The target was a BolA family transcriptional regulator from Alphaproteobacteria.

Target sequence: MNRIERIKKILFADFEPSRLDLKDHSFKHSGHNNFDGTGMTHLYLQIKSDKFKGKKLIEIHKMINSSIKIEYENGLHSLEIKIINY

Starting minibinder sequence: QSFKELYEEALGKVLKEDGLKIKSAVEEPYGLHVIILEDKNGNVYEVKYNLSKNEIEFIGLSDELQEKIKKELQ

The two are predicted to dock like this:
Amino acid sequence: MNRIERIKKILFADFEPSRLDLKDHSFKHSGHNNFDGTGMTHLYLQIKSDKFKGKKLIEIHKMINSSIKIEYENGLHSLEIKIINY
Amino acid sequence: QSFKELYEEALGKVLKEDGLKIKSAVEEPYGLHVIILEDKNGNVYEVKYNLSKNEIEFIGLSDELQEKIKKELQ
């Protein structure tokens, strides 16, 4: 299971999103694409979840980054997040 | 949403009370957010926040302001 598939699985389990899109943007961030054997070091997430309602943006970002903490330990460099309809 | 927008929402009131503005907010590798603050005299200060670990490092800020920022982020 690649990193995008793992993150999608985690985010579906934790947040039950009505919208979830996760894209690999690694080519945008270096002339040195730093593959760790899987690639996908710079990701762009768009997500909508009723579990985010009434929460500050920083809290939502903390919730998401906490859920996928292991991926930063295993080679994820960057996760850009857009909360849909915030 | 930009990282600057994120931290304006989280810290804007606390920073304004102490005469500070966010100059920049960027992500460095492995989920580290680096927020550069500026006072009225052009002095700069840093907040380095790792969201996944919930860890903060401060450069140049008073202990009182550090505690206020910790309350907003942690």

All structures and binding outcomes described here were computed, and none was measured.

## Step 1: Position 10

The first mutation put leucine in place of the binder's Ala10, a first-helix residue resting against target Ile58. It was predicted to impair binding severely, and the starting design remained the incumbent, the best so far. The variant could not be placed reliably on the target, perhaps because the space beside Ile58 admitted little more than a methyl group.

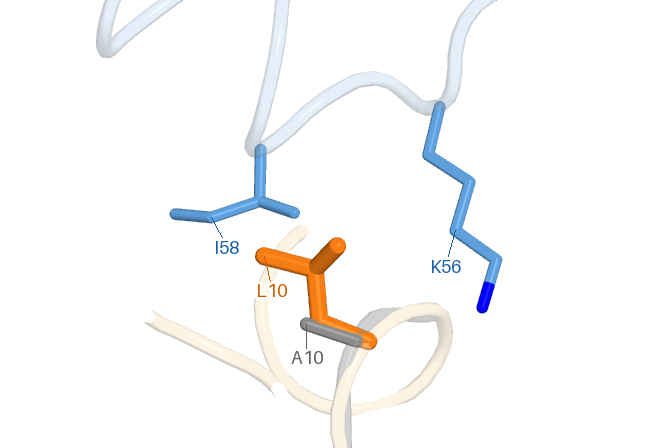
Leucine (orange) in place of Ala10 (gray), overlaid on the earlier pose, with target Lys56 and Ile58 (blue). Here and below, any dashes link polar atoms that lie close in one sampled model; only those that persist from model to model count as bonds in the text.

## Step 2: Positions 6 and 31

Asparagine in place of Leu6 came with tryptophan in place of Gly31. The leucine had touched target Leu57, Ile58 and His61, while the glycine shared a backbone hydrogen bond with target His77. The pair was far inferior by the score and gave no dependable complex. Either lost hydrophobic contact or added bulk could have been responsible.

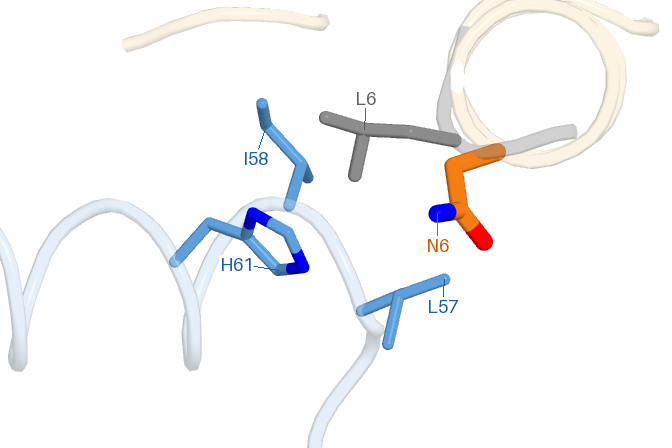
Asparagine in place of Leu6, overlaid on the earlier pose, with target Leu57, Ile58 and His61.

## Step 3: Position 27

Methionine was tried in place of Glu27, a strand residue hydrogen-bonded to target Ser78 and the Leu79 backbone. Predicted binding hardly changed, and glutamate stayed. Methionine lay against both residues, so nonpolar contact may have offset the lost bonds.

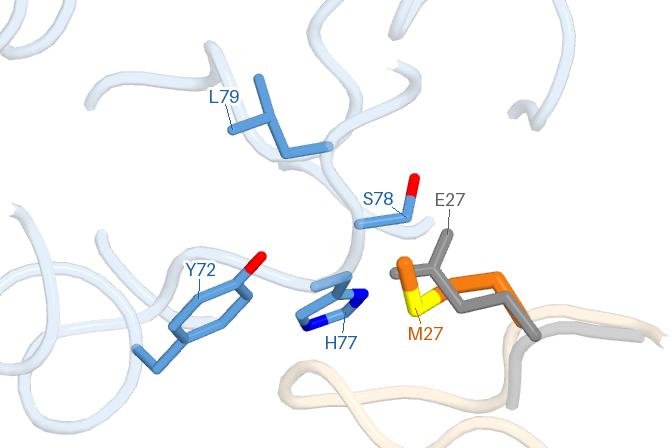
Methionine in place of Glu27, with target Ser78 and Leu79.

## Step 4: Position 73

In the binder's second helix, Leu73 touched target Ile58 and hydrogen-bonded through its backbone to target Lys62. Valine in its place was about equal by the score and was not adopted. Both interactions survived, suggesting that a shorter hydrophobic side chain sufficed.

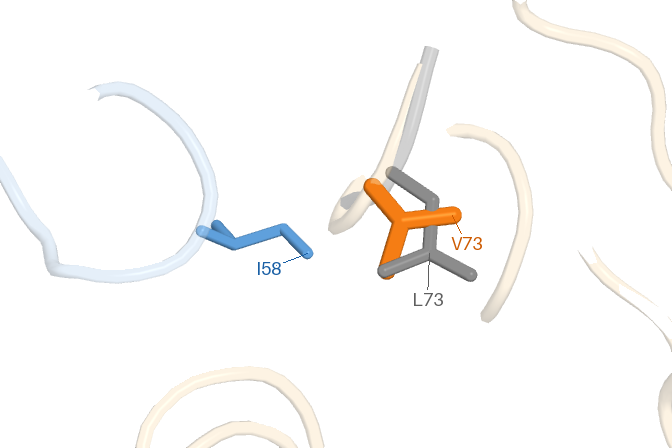
Valine in place of Leu73, with target Ile58.

## Step 5: Position 9

Alanine went in place of Glu9, which had touched target Leu57 and Tyr86, hydrogen-bonding to the leucine's backbone and to the tyrosine. The mutation left predicted binding much as before and was set aside. Alanine made no lasting target contact, and binder Tyr30 lost some of its own, while binder Gln1 gained a backbone bond to target Ile81. The glutamate's bonds apparently offered little net benefit.

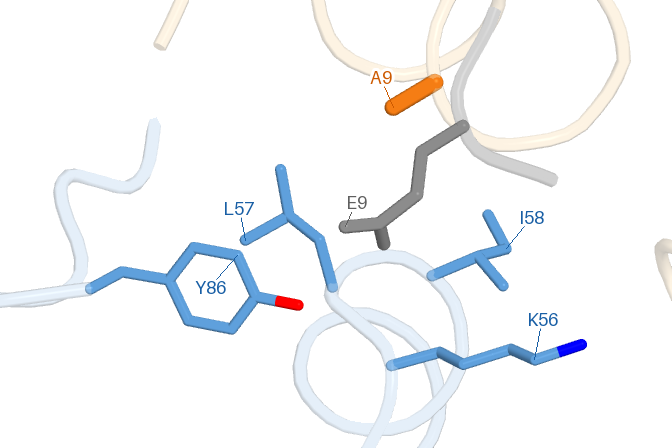
Alanine in place of Glu9, with target Leu57 and Tyr86.

## Step 6: Positions 52 and 54

Alanine in place of Ser52 was combined with aspartate in place of Asn54. The serine, in a loop, had rested against target Asn65, Lys69 and Tyr72; the asparagine, on a strand, only grazed target Lys62. Together they were predicted to improve binding, and this design became the incumbent. Ala52 kept the same neighbors, and Asp54 formed a salt bridge with Lys62. Charge pairing was a plausible cause, although this step did not separate the mutations.

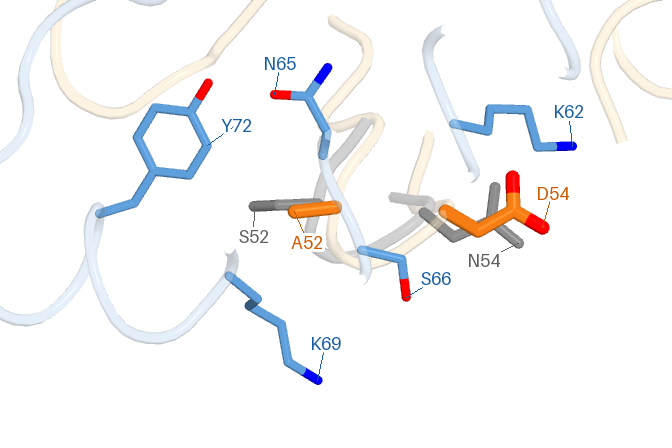
Alanine in place of Ser52 and aspartate in place of Asn54, with target Lys62, Asn65, Lys69 and Tyr72.

## Step 7: Position 54

Next came tyrosine in place of Asp54, the partner of target Lys62. It was inferior by the score, so aspartate remained. Tyrosine leaned against the lysine but had no negative charge to offer, which probably explained the decline. Binder Leu51 also lost touch with target Asn65.

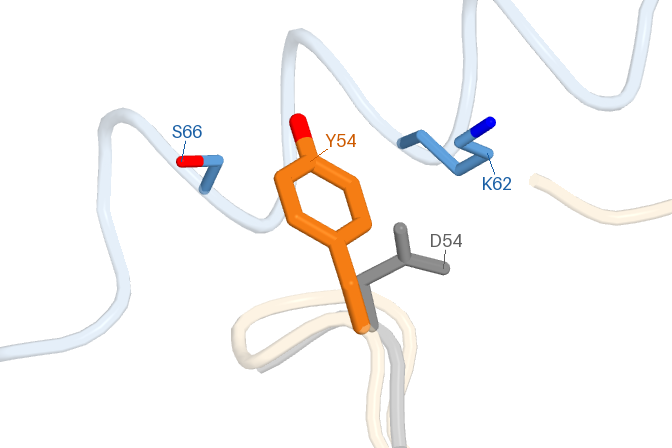
Tyrosine in place of Asp54, with target Lys62 and Ser66.

## Step 8: Position 9

Glu9 still hydrogen-bonded to target Leu57 and Tyr86 when valine was put in its place. No clear change in binding was predicted, and the incumbent stood. Like alanine, valine had no persistent target contact, and binder Gln1 again bonded to target Ile81, possibly compensating.

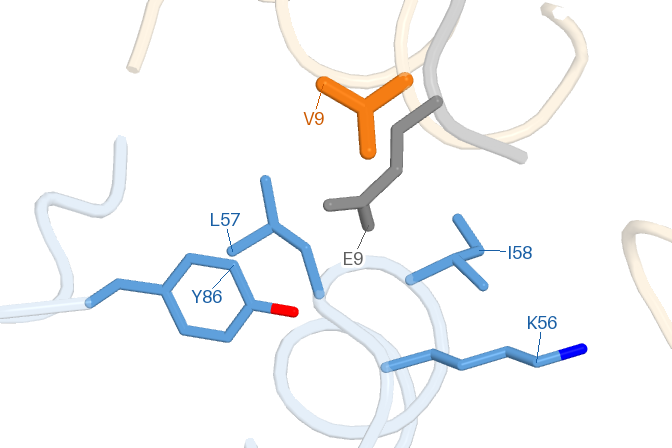
Valine in place of Glu9, with target Leu57 and Tyr86.

## Step 9: Position 9

Lysine in place of Glu9 reversed the charge of that same hydrogen-bonding residue. The variant was roughly level by the score and was not kept. Lysine merely brushed target Leu57 and Tyr86, suggesting that neither the bonds nor the charge mattered much.

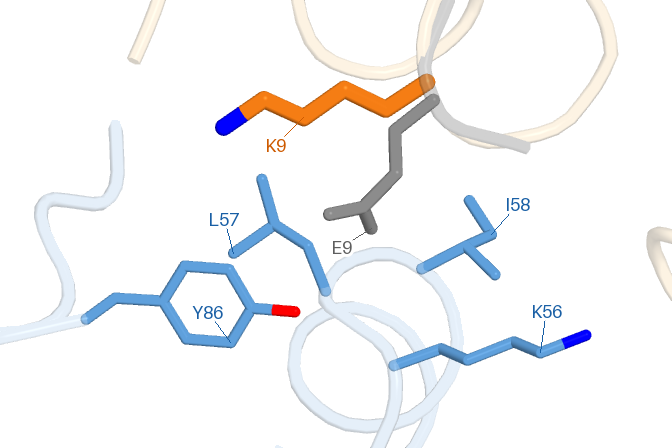
Lysine in place of Glu9, with target Lys56, Leu57 and Tyr86.

## Step 10: Position 27

Methionine in place of Glu27 returned on the newer incumbent, where glutamate still bonded to target Ser78 and Leu79. Again the prediction was neutral, and glutamate stayed. Methionine touched only Ser78 this time, so the hydrogen bonds may simply have been worth little, as is common where water competes for them.

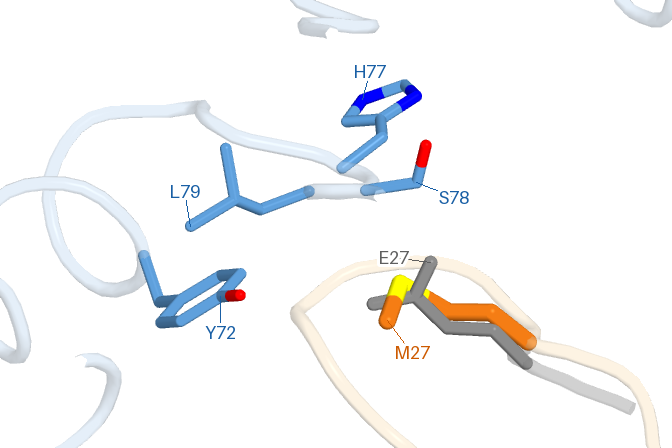
Methionine in place of Glu27, with target His77, Ser78 and Leu79.

## Step 11: Position 9

Aspartate in place of Glu9 shortened the acidic side chain that reached target Leu57 and Tyr86. The two designs were comparable by the score, leaving the incumbent unchanged. Aspartate lost both hydrogen bonds and scarcely met Leu57, further evidence of a permissive position.

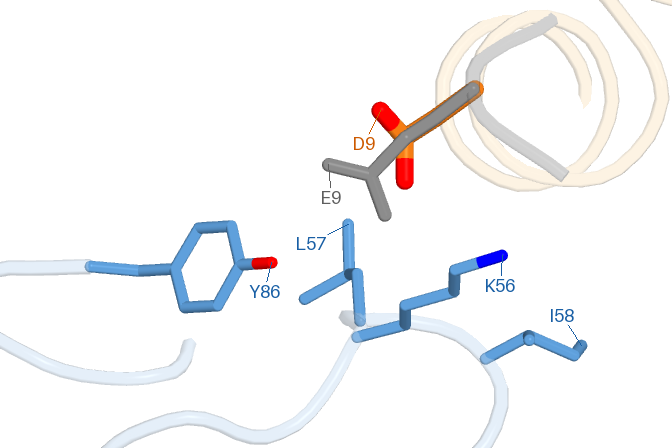
Aspartate in place of Glu9, with target Leu57 and Tyr86.

## Step 12: Position 51

Proline was introduced in place of Leu51, a loop residue lying against His61, Lys62 and Asn65 of a target helix. It was predicted to improve binding and was carried forward. Proline kept the Lys62 and Asn65 contacts but not His61; meanwhile binder Tyr49 reached target Lys62, and binder Glu9 settled against target Tyr86. Because its ring restricts the backbone, proline may have held the loop in a shape suited to the helix.

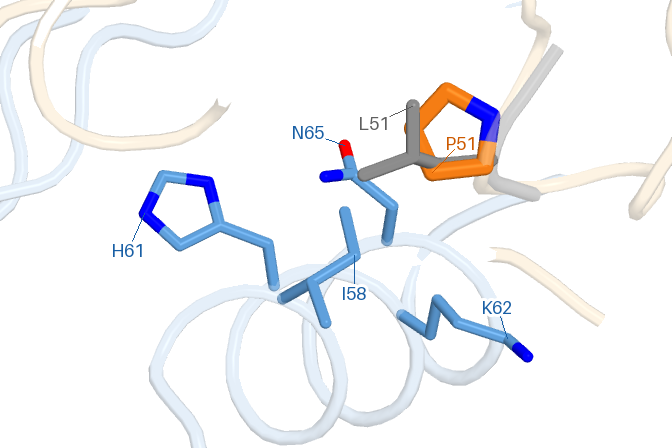
Proline in place of Leu51, with target His61, Lys62 and Asn65.

## Step 13: Position 54

Asparagine in place of Asp54 restored the original residue where aspartate had paired with target Lys62. The reversion was predicted to impair binding and was dropped. Similar in size but uncharged, asparagine made only glancing contact with the lysine. This isolated a contribution from Asp54, most likely its salt bridge.

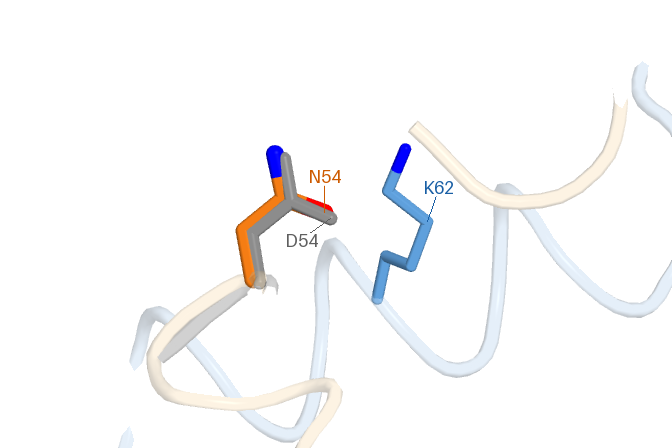
Asparagine in place of Asp54, with target Lys62.

## Step 14: Position 52

Arginine went in place of Ala52, which sat against target Asn65, Lys69 and Tyr72. By the score it was far inferior, and alanine stayed. Arginine kept those neighbors, but binder Tyr49 and Pro51 both lost contact with target Lys62. Its bulk, or its positive charge near Lys69, may have displaced the loop.

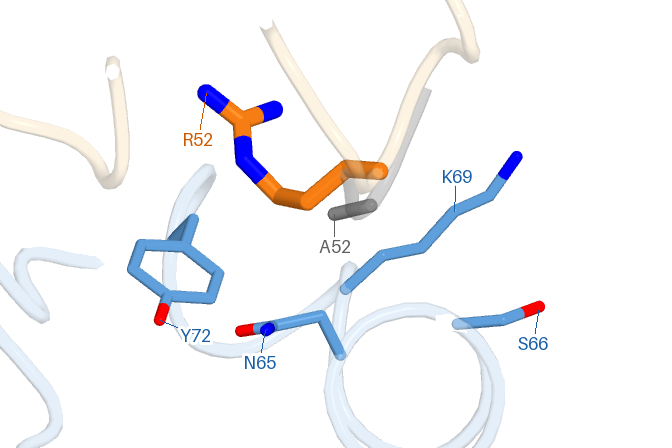
Arginine in place of Ala52, with target Asn65, Lys69 and Tyr72.

## Step 15: Position 3

Leucine was tried in place of Phe3, a first-helix residue that just reached target Leu79. The variant was superior by the score and became the incumbent. Leucine itself only skimmed target His61. Binder Glu9 and Tyr49 gained contacts with target Lys56 and Ile58, respectively, while binder Gly31 lost its bond to target His77. The smaller side chain may have let the binder settle differently, but the contacts gave no clear explanation.

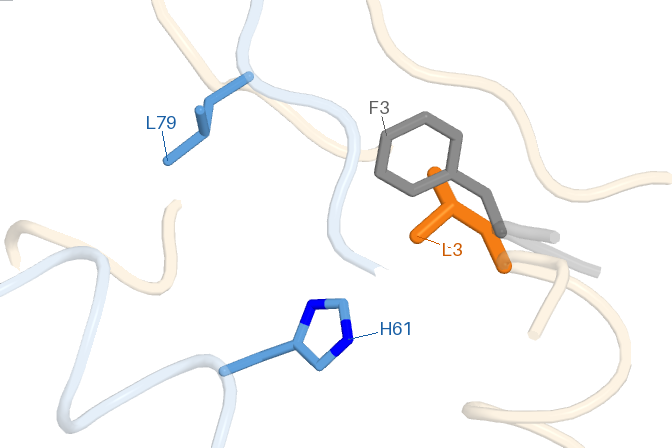
Leucine in place of Phe3, with target His61 and Leu79.

## Step 16: Positions 7 and 9

Tryptophan in place of Tyr7 accompanied lysine in place of Glu9. The tyrosine had touched target Ile58, and the glutamate target Lys56, Leu57 and Tyr86. This combination was predicted to impair binding greatly and was discarded. Tryptophan still met Ile58 and lysine made only faint contacts, while binder Tyr49 and Pro51 parted from target Lys62. Since lysine had been tolerated earlier, the larger ring was the likelier cause, though it was not tested alone.

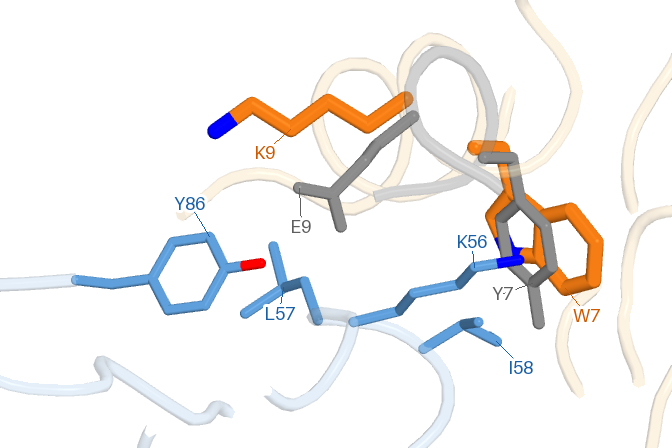
Tryptophan in place of Tyr7 and lysine in place of Glu9, with target Lys56, Leu57, Ile58 and Tyr86.

## Step 17: Positions 9 and 27

Lysine in place of Glu9 was paired with aspartate in place of Glu27. The first glutamate had bonded to target Leu57 and Tyr86, the second to target Ser78 and Leu79. Predicted binding was essentially unchanged, and the incumbent stayed. All those hydrogen bonds disappeared, as did those between binder Tyr30 and target His77, although Asp27 still touched Ser78. These polar links seemed dispensable, and the tolerance of lysine further implicated tryptophan in the preceding step.

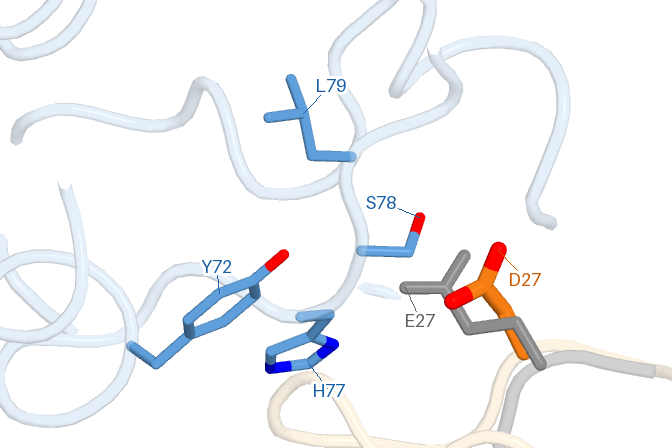
Aspartate in place of Glu27, with target His77, Ser78 and Leu79.

## The resulting design

The best design carried Leu3, Pro51, Ala52 and Asp54. It was far superior to the start by the score, and its interface was modelled with confidence.

Final sequence: QSLKELYEEALGKVLKEDGLKIKSAVEEPYGLHVIILEDKNGNVYEVKYNPAKDEIEFIGLSDELQEKIKKELQ

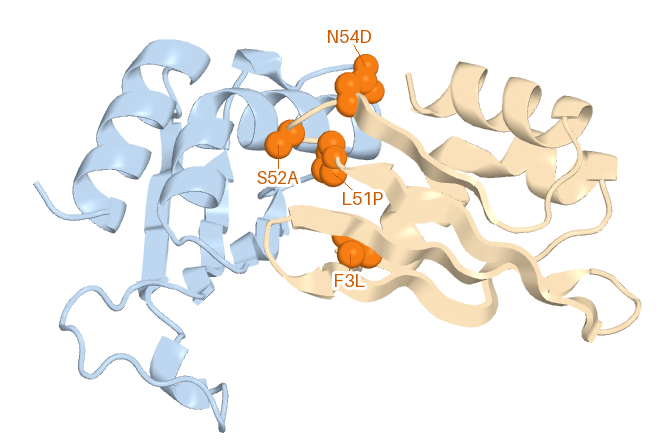
The final complex, with the target pale blue, the binder pale orange and the mutated side chains as orange spheres.

The predictions favored a close fit to the target helix bearing Leu57, Ile58, His61 and Lys62. Binder Leu6, Tyr7, Ala10, Tyr49 and Leu73 surrounded target Ile58 with largely nonpolar surface, and valine served about equally at position 73. Further along, the preference was for proline at binder position 51, a small residue at 52 and a negative charge at 54 facing target Lys62. Leucine was preferred to phenylalanine at position 3, while positions 9 and 27 tolerated varied side chains despite their hydrogen bonds.

The predictions argued against leucine at binder position 10, arginine at 52 and an uncharged residue at 54. Tryptophan at 7 was probably unfavorable too, and asparagine at 6 with tryptophan at 31 was disfavored as a pair.